Interviewer: The target is 5-hydroxyisourate hydrolase from Elsinoe: MTSENRPFITCHVLDQTRGKPASSVPVTLQLVEPANTFDATFTAQTDDNGRVSAWTQSITPQDVVYRIQKDGAVPGTEKLKWRIVFETEKYWKGTQTESFYPEVEIKFYTDLAQTHFHVPLLLGPWGFTTYRGS

The starting design is a 73-residue minibinder: GNDDGVSVSVTFRVTRRSNGNYVLSIHIEFVDEDDPPSSQSIDISMENDDPDVLRRIARYIAEDLGATEVRQV

Predicted starting complex, target first:
């Protein structure tokens, strides 16, 4: 697959019990390191296909990266640490399903050499799987 | 040339356990065709009492990854 003009950070939630996308899951994305930036926090809900491809804030995660590079706060070869939180309890309650997890939090790195990072979540009420997507 | 040269293949199997449930085994391979070529892989498994649910999951994963090859074994 050749690269496309894709959003910097995307995610996808699949409901393992139903074999279907998990829609309307609230998602929060936050830059964790470097911590001394302007507290970049992004929110969205998964769409009908279980995806977040755009965040609701007026600035984007990419804008935050550009700001960091411009200010020289992080050398160009450094990794940036992010946290993404899927508020899965609300989803399971909407289906009258009990879940062991109140939410799912994944920390991951991005670097300054790549333009797209995808975080998939295979979600069950008693287990979950994530991996580096494309 | 192709800028990324990365392709994704998905191979999966659905097998019945003795307890009557089914297990999905998915092998995902990311192949970088650059010189020198390289690859990385992920193996995922999950269980469900409905094998059609498991087949749907395999297809969703393959679509989400943009897999160019999808094979059920």
């Amino acid at each position: 697959m050749t690269s496309e003009n894709r959003p910097f950070i995307t995610c996808h939630v699949l409901d393992q019990t139903r074999g279907k996308p998990a829609s309307s899951v609230p998602v929060t994305l936050q830059l964790v390191e470097p911590a001394n930036t302007f507290d970049a926090t992004f929110t969205a809900q998964t769409d009908d296909n279980g995806r977040v491809s755009a965040w609701t804030q007026s600035i984007t995660p990419q804008d935050v990266v550009y700001r960091i590079q411009k200010d020289g706060a992080v050398p160009g070869t450094e990794k940036l640490k992010w946290r993404i939180v899927f508020e899965t309890e609300k989803y399971w309650k909407g289906t009258q399903t009990e879940s062991f997890y109140p939410e799912v939090e994944i920390k991951f790195y991005t670097d300054l050499a790549q333009t797209h990072f995808h975080v998939p979540l295979l979600l069950g009420p008693w287990g979950f799987t994530t991996y580096r997507g494309s | 040339g192709n800028d990324d040269g990365v392709s994704v293949s998905v191979t999966f199997r659905v097998t019945r356990r003795s307890n009557g449930n089914y297990v999905l085994s998915i092998h995902i391979e990311f192949v970088d065709e650059d010189d020198p070529p390289s690859s990385q892989s992920i193996d995922i498994s999950m269980e469900n009492d409905d094998p059609d649910v498991l087949r749907r999951i395999a297809r969703y994963i393959a679509e989400d990854l943009g897999a160019t090859e999808v094979r059920q074994v």

How does it sit?

Designer: Every structure and binding outcome here is a model's prediction, not a measurement. The binder uses a helix and its third strand. Along the helix, Val53, Arg56, Ile57 and Tyr60 cover the target's Leu14 to Pro21 stretch, Ile61 meets target Leu122, Asp64 reaches a polar patch, and Leu65 lies near the target's tail. On the strand, Ile42 and Ile44 rest against target Tyr131, and Met46 against target Gln16.

Interviewer: That design is our template, the one each step edits and is compared with. What does Arg56→Tyr do?

Designer: Arg56 hydrogen-bonds to the backbone of target Arg18 and Gly19. With tyrosine, predicted affinity is lower. The variant's placement is uncertain, but tyrosine probably cannot replace arginine's hydrogen-bond donors.

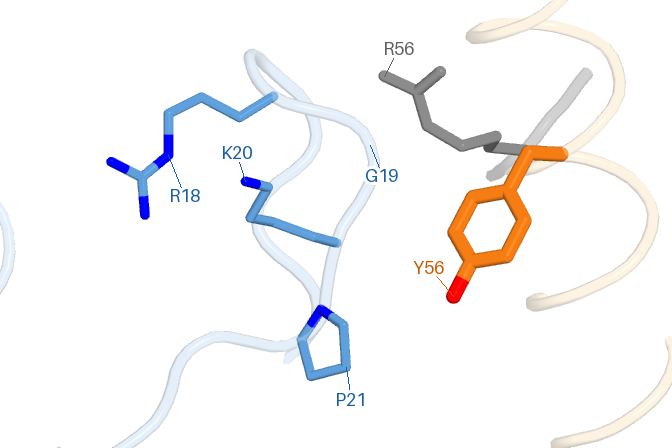
Arg56→Tyr beside target Arg18 and Gly19, with the old side chain gray, the new one orange and target residues blue. Only one of the repeated predictions is pictured each time, with dashes for its possible hydrogen bonds; the text goes by what most predictions agree on, which may be fewer bonds.

Interviewer: And Phe30→Ile, on the second strand?

Designer: Phe30 only grazes target Arg132. Predicted affinity is about the same. No reliable pose emerges, though such a marginal contact may offer little to lose.

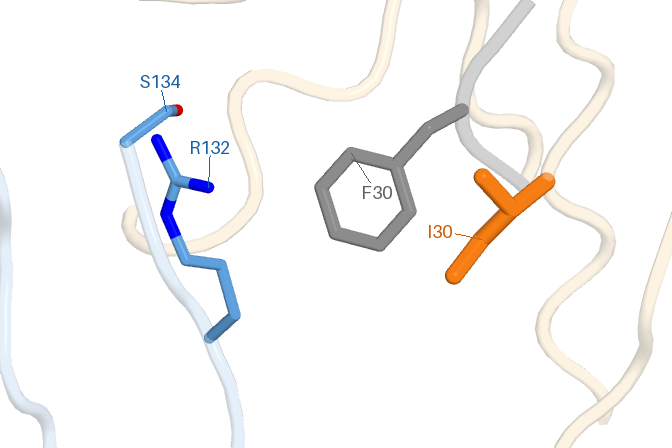
Phe30→Ile near target Arg132 and Ser134.

Interviewer: What about Asn2→Met + Asn48→Ala + Asp64→Glu?

Designer: Asn2, in a loop, has no lasting contact, and Asn48, on the third strand, brushes target Gln16 and Thr17. Asp64 hydrogen-bonds to target His12 and His118 and forms a salt bridge with Arg51. Together the swaps give lower predicted affinity, with an unsettled pose. Glutamate may be too long for that patch, but no swap can be singled out.

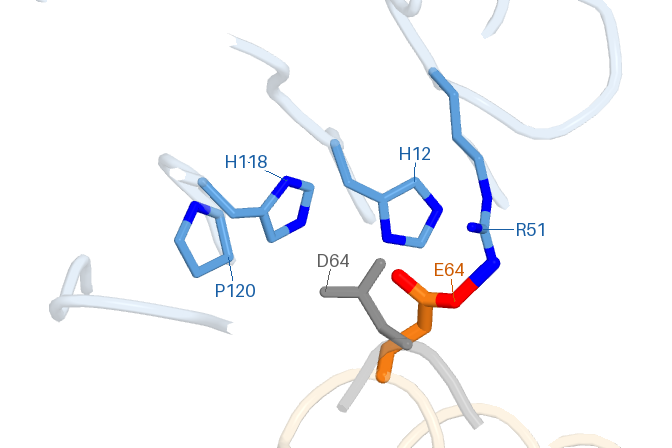
Asp64→Glu among target His12, Arg51 and His118.

Interviewer: Asn2→Ser?

Designer: Asn2 holds nothing on the target, and predicted affinity stays level. The pose is doubtful, but the result fits a position outside the interface.

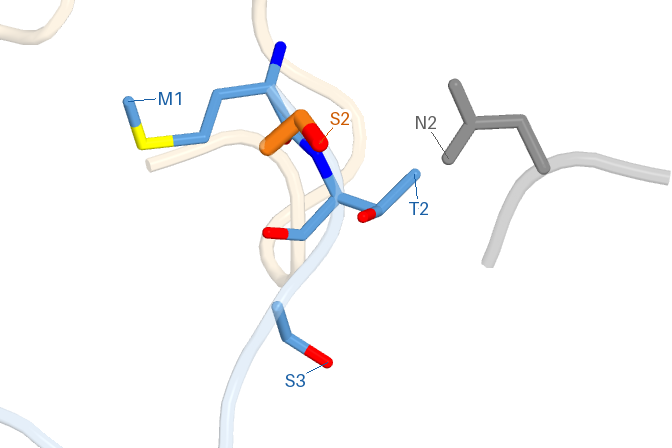
Asn2→Ser, laid onto the template's pose, near target Met1, Thr2 and Ser3.

Interviewer: What happens with Asp64→Ala?

Designer: This is the aspartate engaging the target's histidines and Arg51. Predicted affinity comes out lower. The model cannot place the variant firmly, but a methyl group offers neither charge nor hydrogen bonds, the likely cost.

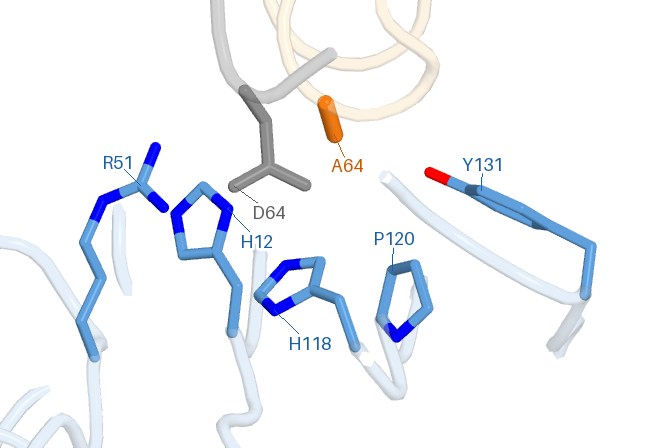
Asp64→Ala facing target His12, Arg51 and His118.

Interviewer: And Ile42→Trp?

Designer: Ile42 leans on target Tyr131. The swap leaves predicted affinity essentially unchanged. Tryptophan finds no steady partner, and binder Ile44 and Ile57 lose touch with target Leu122 and Gly19, respectively. Meanwhile, binder Asp64 reaches target Pro120, and binder Gly66 gains a backbone hydrogen bond to target Ser134. Gains and losses may cancel.

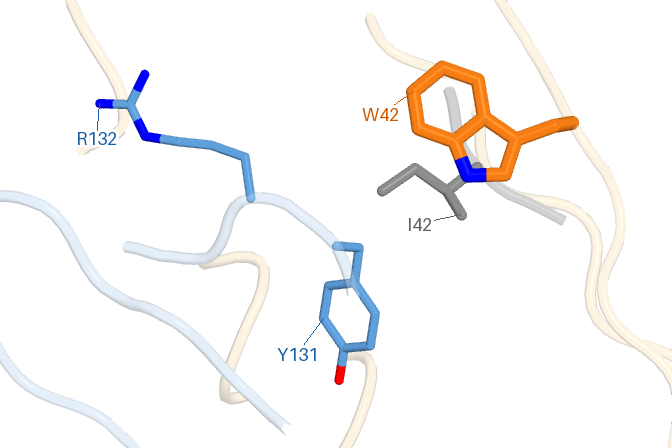
Ile42→Trp beside target Tyr131 and Arg132.

Interviewer: How about Val53→His + Ile57→Ala + Tyr60→Asn?

Designer: Val53 touches target Arg18; Ile57 covers target Leu14, Gln16 and Gly19; Tyr60 covers target Leu14, Gly19 and Pro21. Predicted affinity is lower, and the binding mode is unclear. Less nonpolar cover over Leu14 is a plausible cause, though the effects cannot be separated.

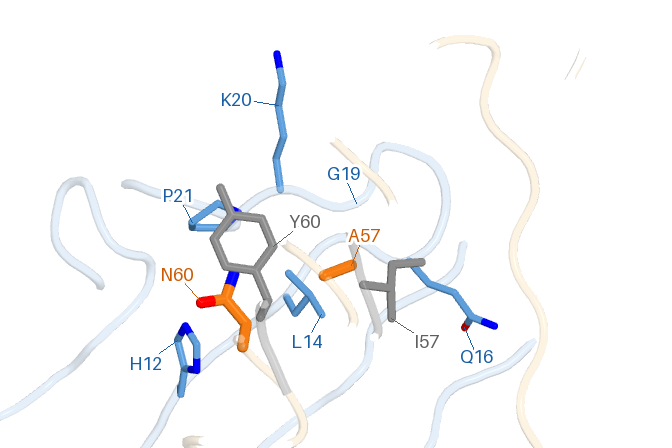
Tyr60→Asn and Ile57→Ala over target Leu14, Gln16, Gly19 and Pro21.

Interviewer: Asp64→Asn?

Designer: Aspartate makes both hydrogen bonds and a salt bridge here. Asparagine yields lower predicted affinity, without a dependable pose. It is similar in size but neutral, which suggests that the charge matters.

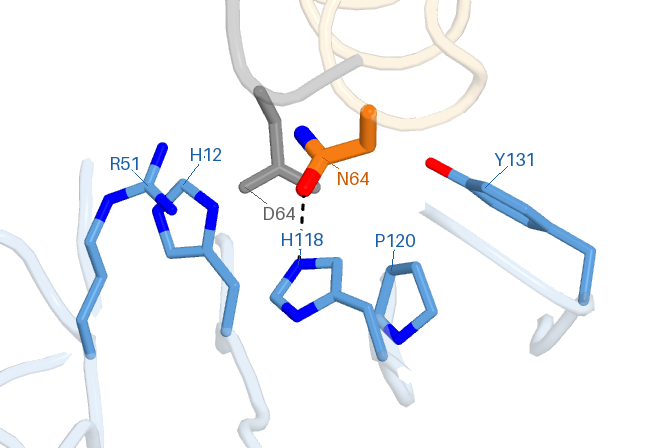
Asp64→Asn near target His12, Arg51 and His118.

Interviewer: What does Val53→Arg do?

Designer: Val53 sits against target Arg18. Predicted affinity is lower with this swap. The geometry is uncertain, but the two positive side chains may repel.

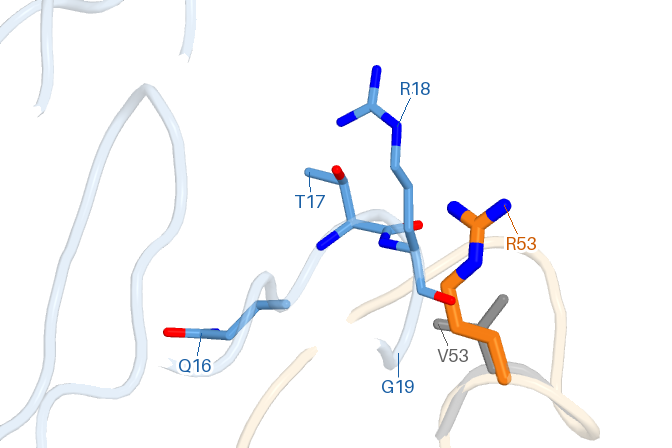
Val53→Arg, laid onto the template's pose, beside target Thr17 and Arg18.

Interviewer: And Ile44→Gly + Tyr60→Leu + Leu65→Val?

Designer: Ile44 nestles against target Leu122, Thr129 and Tyr131, Tyr60 against target Leu14, Gly19 and Pro21, and Leu65 against target Tyr131 and Gly133. The combination has lower predicted affinity and no trustworthy pose. Glycine removes a side chain and tends to destabilize strands, so it is a suspect, though unproven.

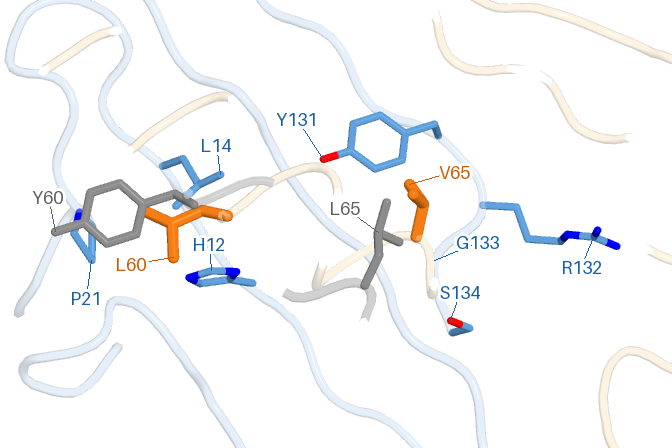
Tyr60→Leu and Leu65→Val near target Leu14, Pro21, Tyr131 and Gly133.

Interviewer: Asn2→Pro?

Designer: Again, Asn2 has no stable partner. Predicted affinity hardly moves. Placement remains ambiguous, but this loop position seems tolerant.

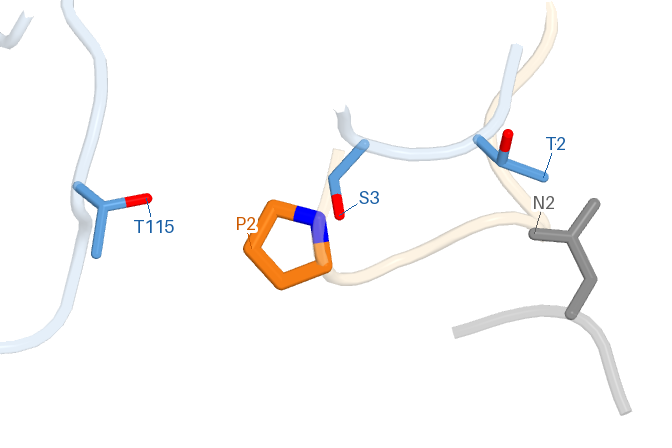
Asn2→Pro, laid onto the template's pose, near target Thr2, Ser3 and Thr115.

Interviewer: What about Asp64→Leu?

Designer: Besides its polar bonds, Asp64 presses against target His12 and His118. Leucine leaves predicted affinity lower. The pose is unresolved, but nonpolar bulk apparently cannot substitute for a carboxylate.

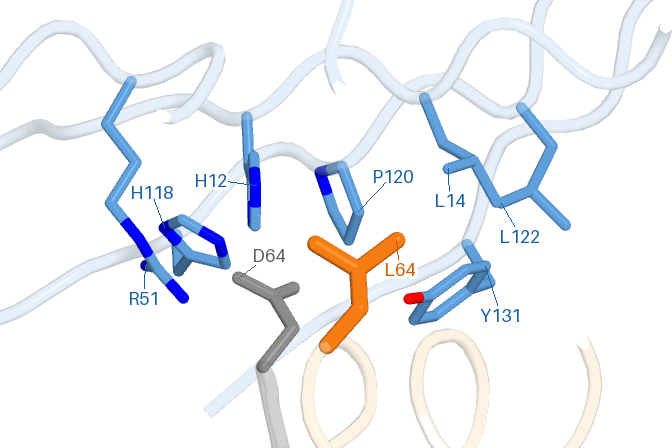
Asp64→Leu among target His12, Arg51 and His118.

Interviewer: And Leu65→Asn?

Designer: Leu65 lies against target Tyr131 and Gly133. Predicted affinity is far higher, and this becomes the template. Asn65 hydrogen-bonds to target Tyr131 and the backbone of Ser134, so its amide probably satisfies polar groups that leucine could only cover. Binder Ile28 now reaches Tyr131 too. Binder Asp3 gains a salt bridge with target Arg6, although binder Asp4 approaches the like-charged target Glu4, and Asp64 loses its hydrogen bond to target His12.

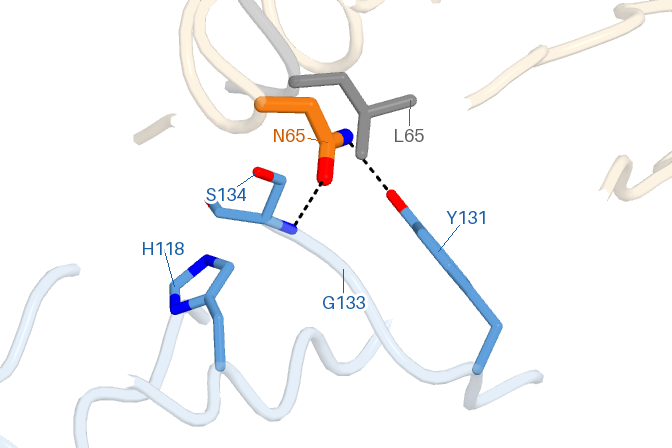
Leu65→Asn beside target Tyr131, Gly133 and Ser134.

Interviewer: On that template, what does Asp3→Glu do?

Designer: Asp3 is the loop residue paired with target Arg6. There is no appreciable change in predicted affinity. Glu3 makes no persistent contact, and binder Asp4 no longer sits near target Glu4. Either the bridge contributes little, or the relieved repulsion offsets its loss.

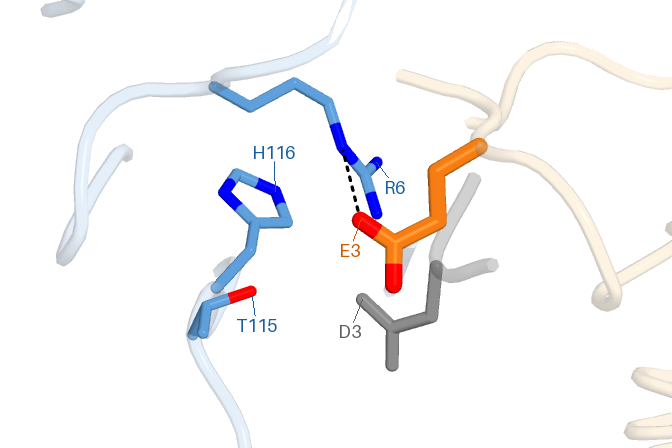
Asp3→Glu near target Arg6, with the template laid onto the new pose.

Interviewer: Asp64→Arg?

Designer: Asp64 still touches target His12, hydrogen-bonds to His118 and pairs with Arg51. Predicted affinity is far lower. Arg64 lies against His12 and Arg51, putting like charges together, and an added backbone hydrogen bond from binder Asn65 to target Ser134 does not compensate. Attraction has probably become repulsion.

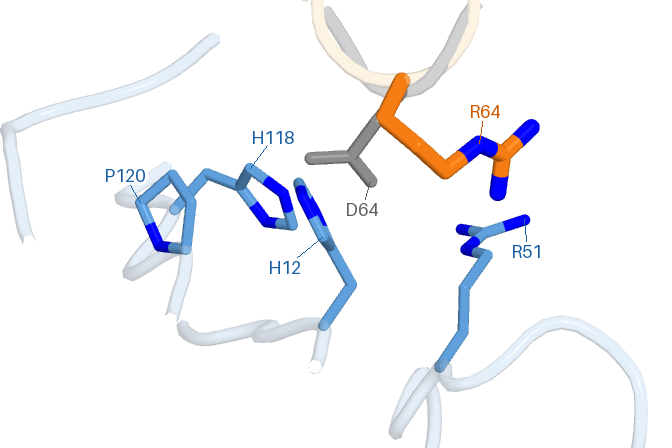
Asp64→Arg facing target His12, Arg51 and His118.

Interviewer: What about Gln40→Tyr + Asn48→His + Tyr60→Leu?

Designer: In this template, Gln40 on the third strand has no regular contact, Asn48 hydrogen-bonds to the backbone of target Gln16 and Thr17, and Tyr60 touches target Leu14 and Pro21. The trio gives higher predicted affinity and is carried forward. Tyr40 rests on target Arg132 and hydrogen-bonds to its backbone. His48 does likewise with target Thr17, and Leu60 meets target Leu14 and Lys20. Binder Asp3 loses its salt bridge, and Val53 its contact with target Arg18. The added grip on Arg132 may help, but the credit belongs to the set. Leu60 also appeared in a combination with lower predicted affinity, so its own effect is unknown.

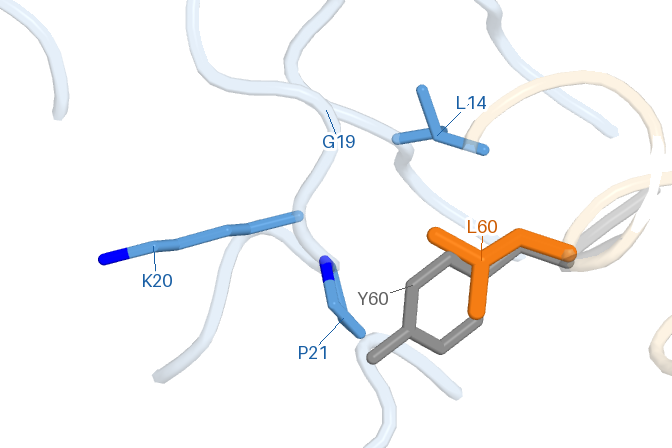
Tyr60→Leu beside target Leu14, Lys20 and Pro21.

Interviewer: Which design is best overall?

Designer: The one carrying Gln40→Tyr + Asn48→His + Tyr60→Leu + Leu65→Asn: GNDDGVSVSVTFRVTRRSNGNYVLSIHIEFVDEDDPPSSYSIDISMEHDDPDVLRRIARLIAEDNGATEVRQV

Its predicted affinity is far higher than the starting design's, and its interface is modelled with confidence.

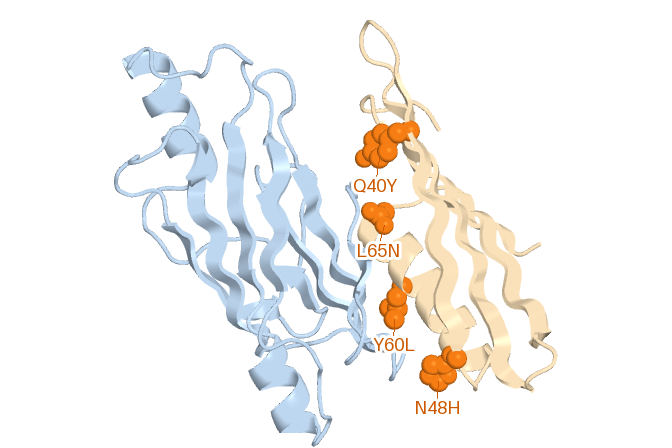
The final complex, with the target pale blue, the binder pale orange and side chains that differ from the start as orange spheres.

Interviewer: So what does this target want from a binder?

Designer: The predictions favor a nonpolar center with well-matched polar groups around it. Binder Ile28, Phe30, Ile42 and Ile44 surround target Tyr131, Ile44 and Ile61 cover target Leu122, and Ile57 and Leu60 cover target Leu14, though few of these are tested singly.

The clearest preferences are for asparagine at binder position 65, bonding to the target's tail, aspartate at 64, facing target Arg51 and His118, and arginine at 56, bonding to the backbone of target Arg18 and Gly19. Tyr40 and His48 are favored as a set with Leu60, while binder positions 2 and 3 seem to matter little.

The predictions argue against neutral or positive side chains at 64, arginine at 53 and tyrosine at 56, and, more tentatively, against stripping nonpolar bulk from 44 and 57.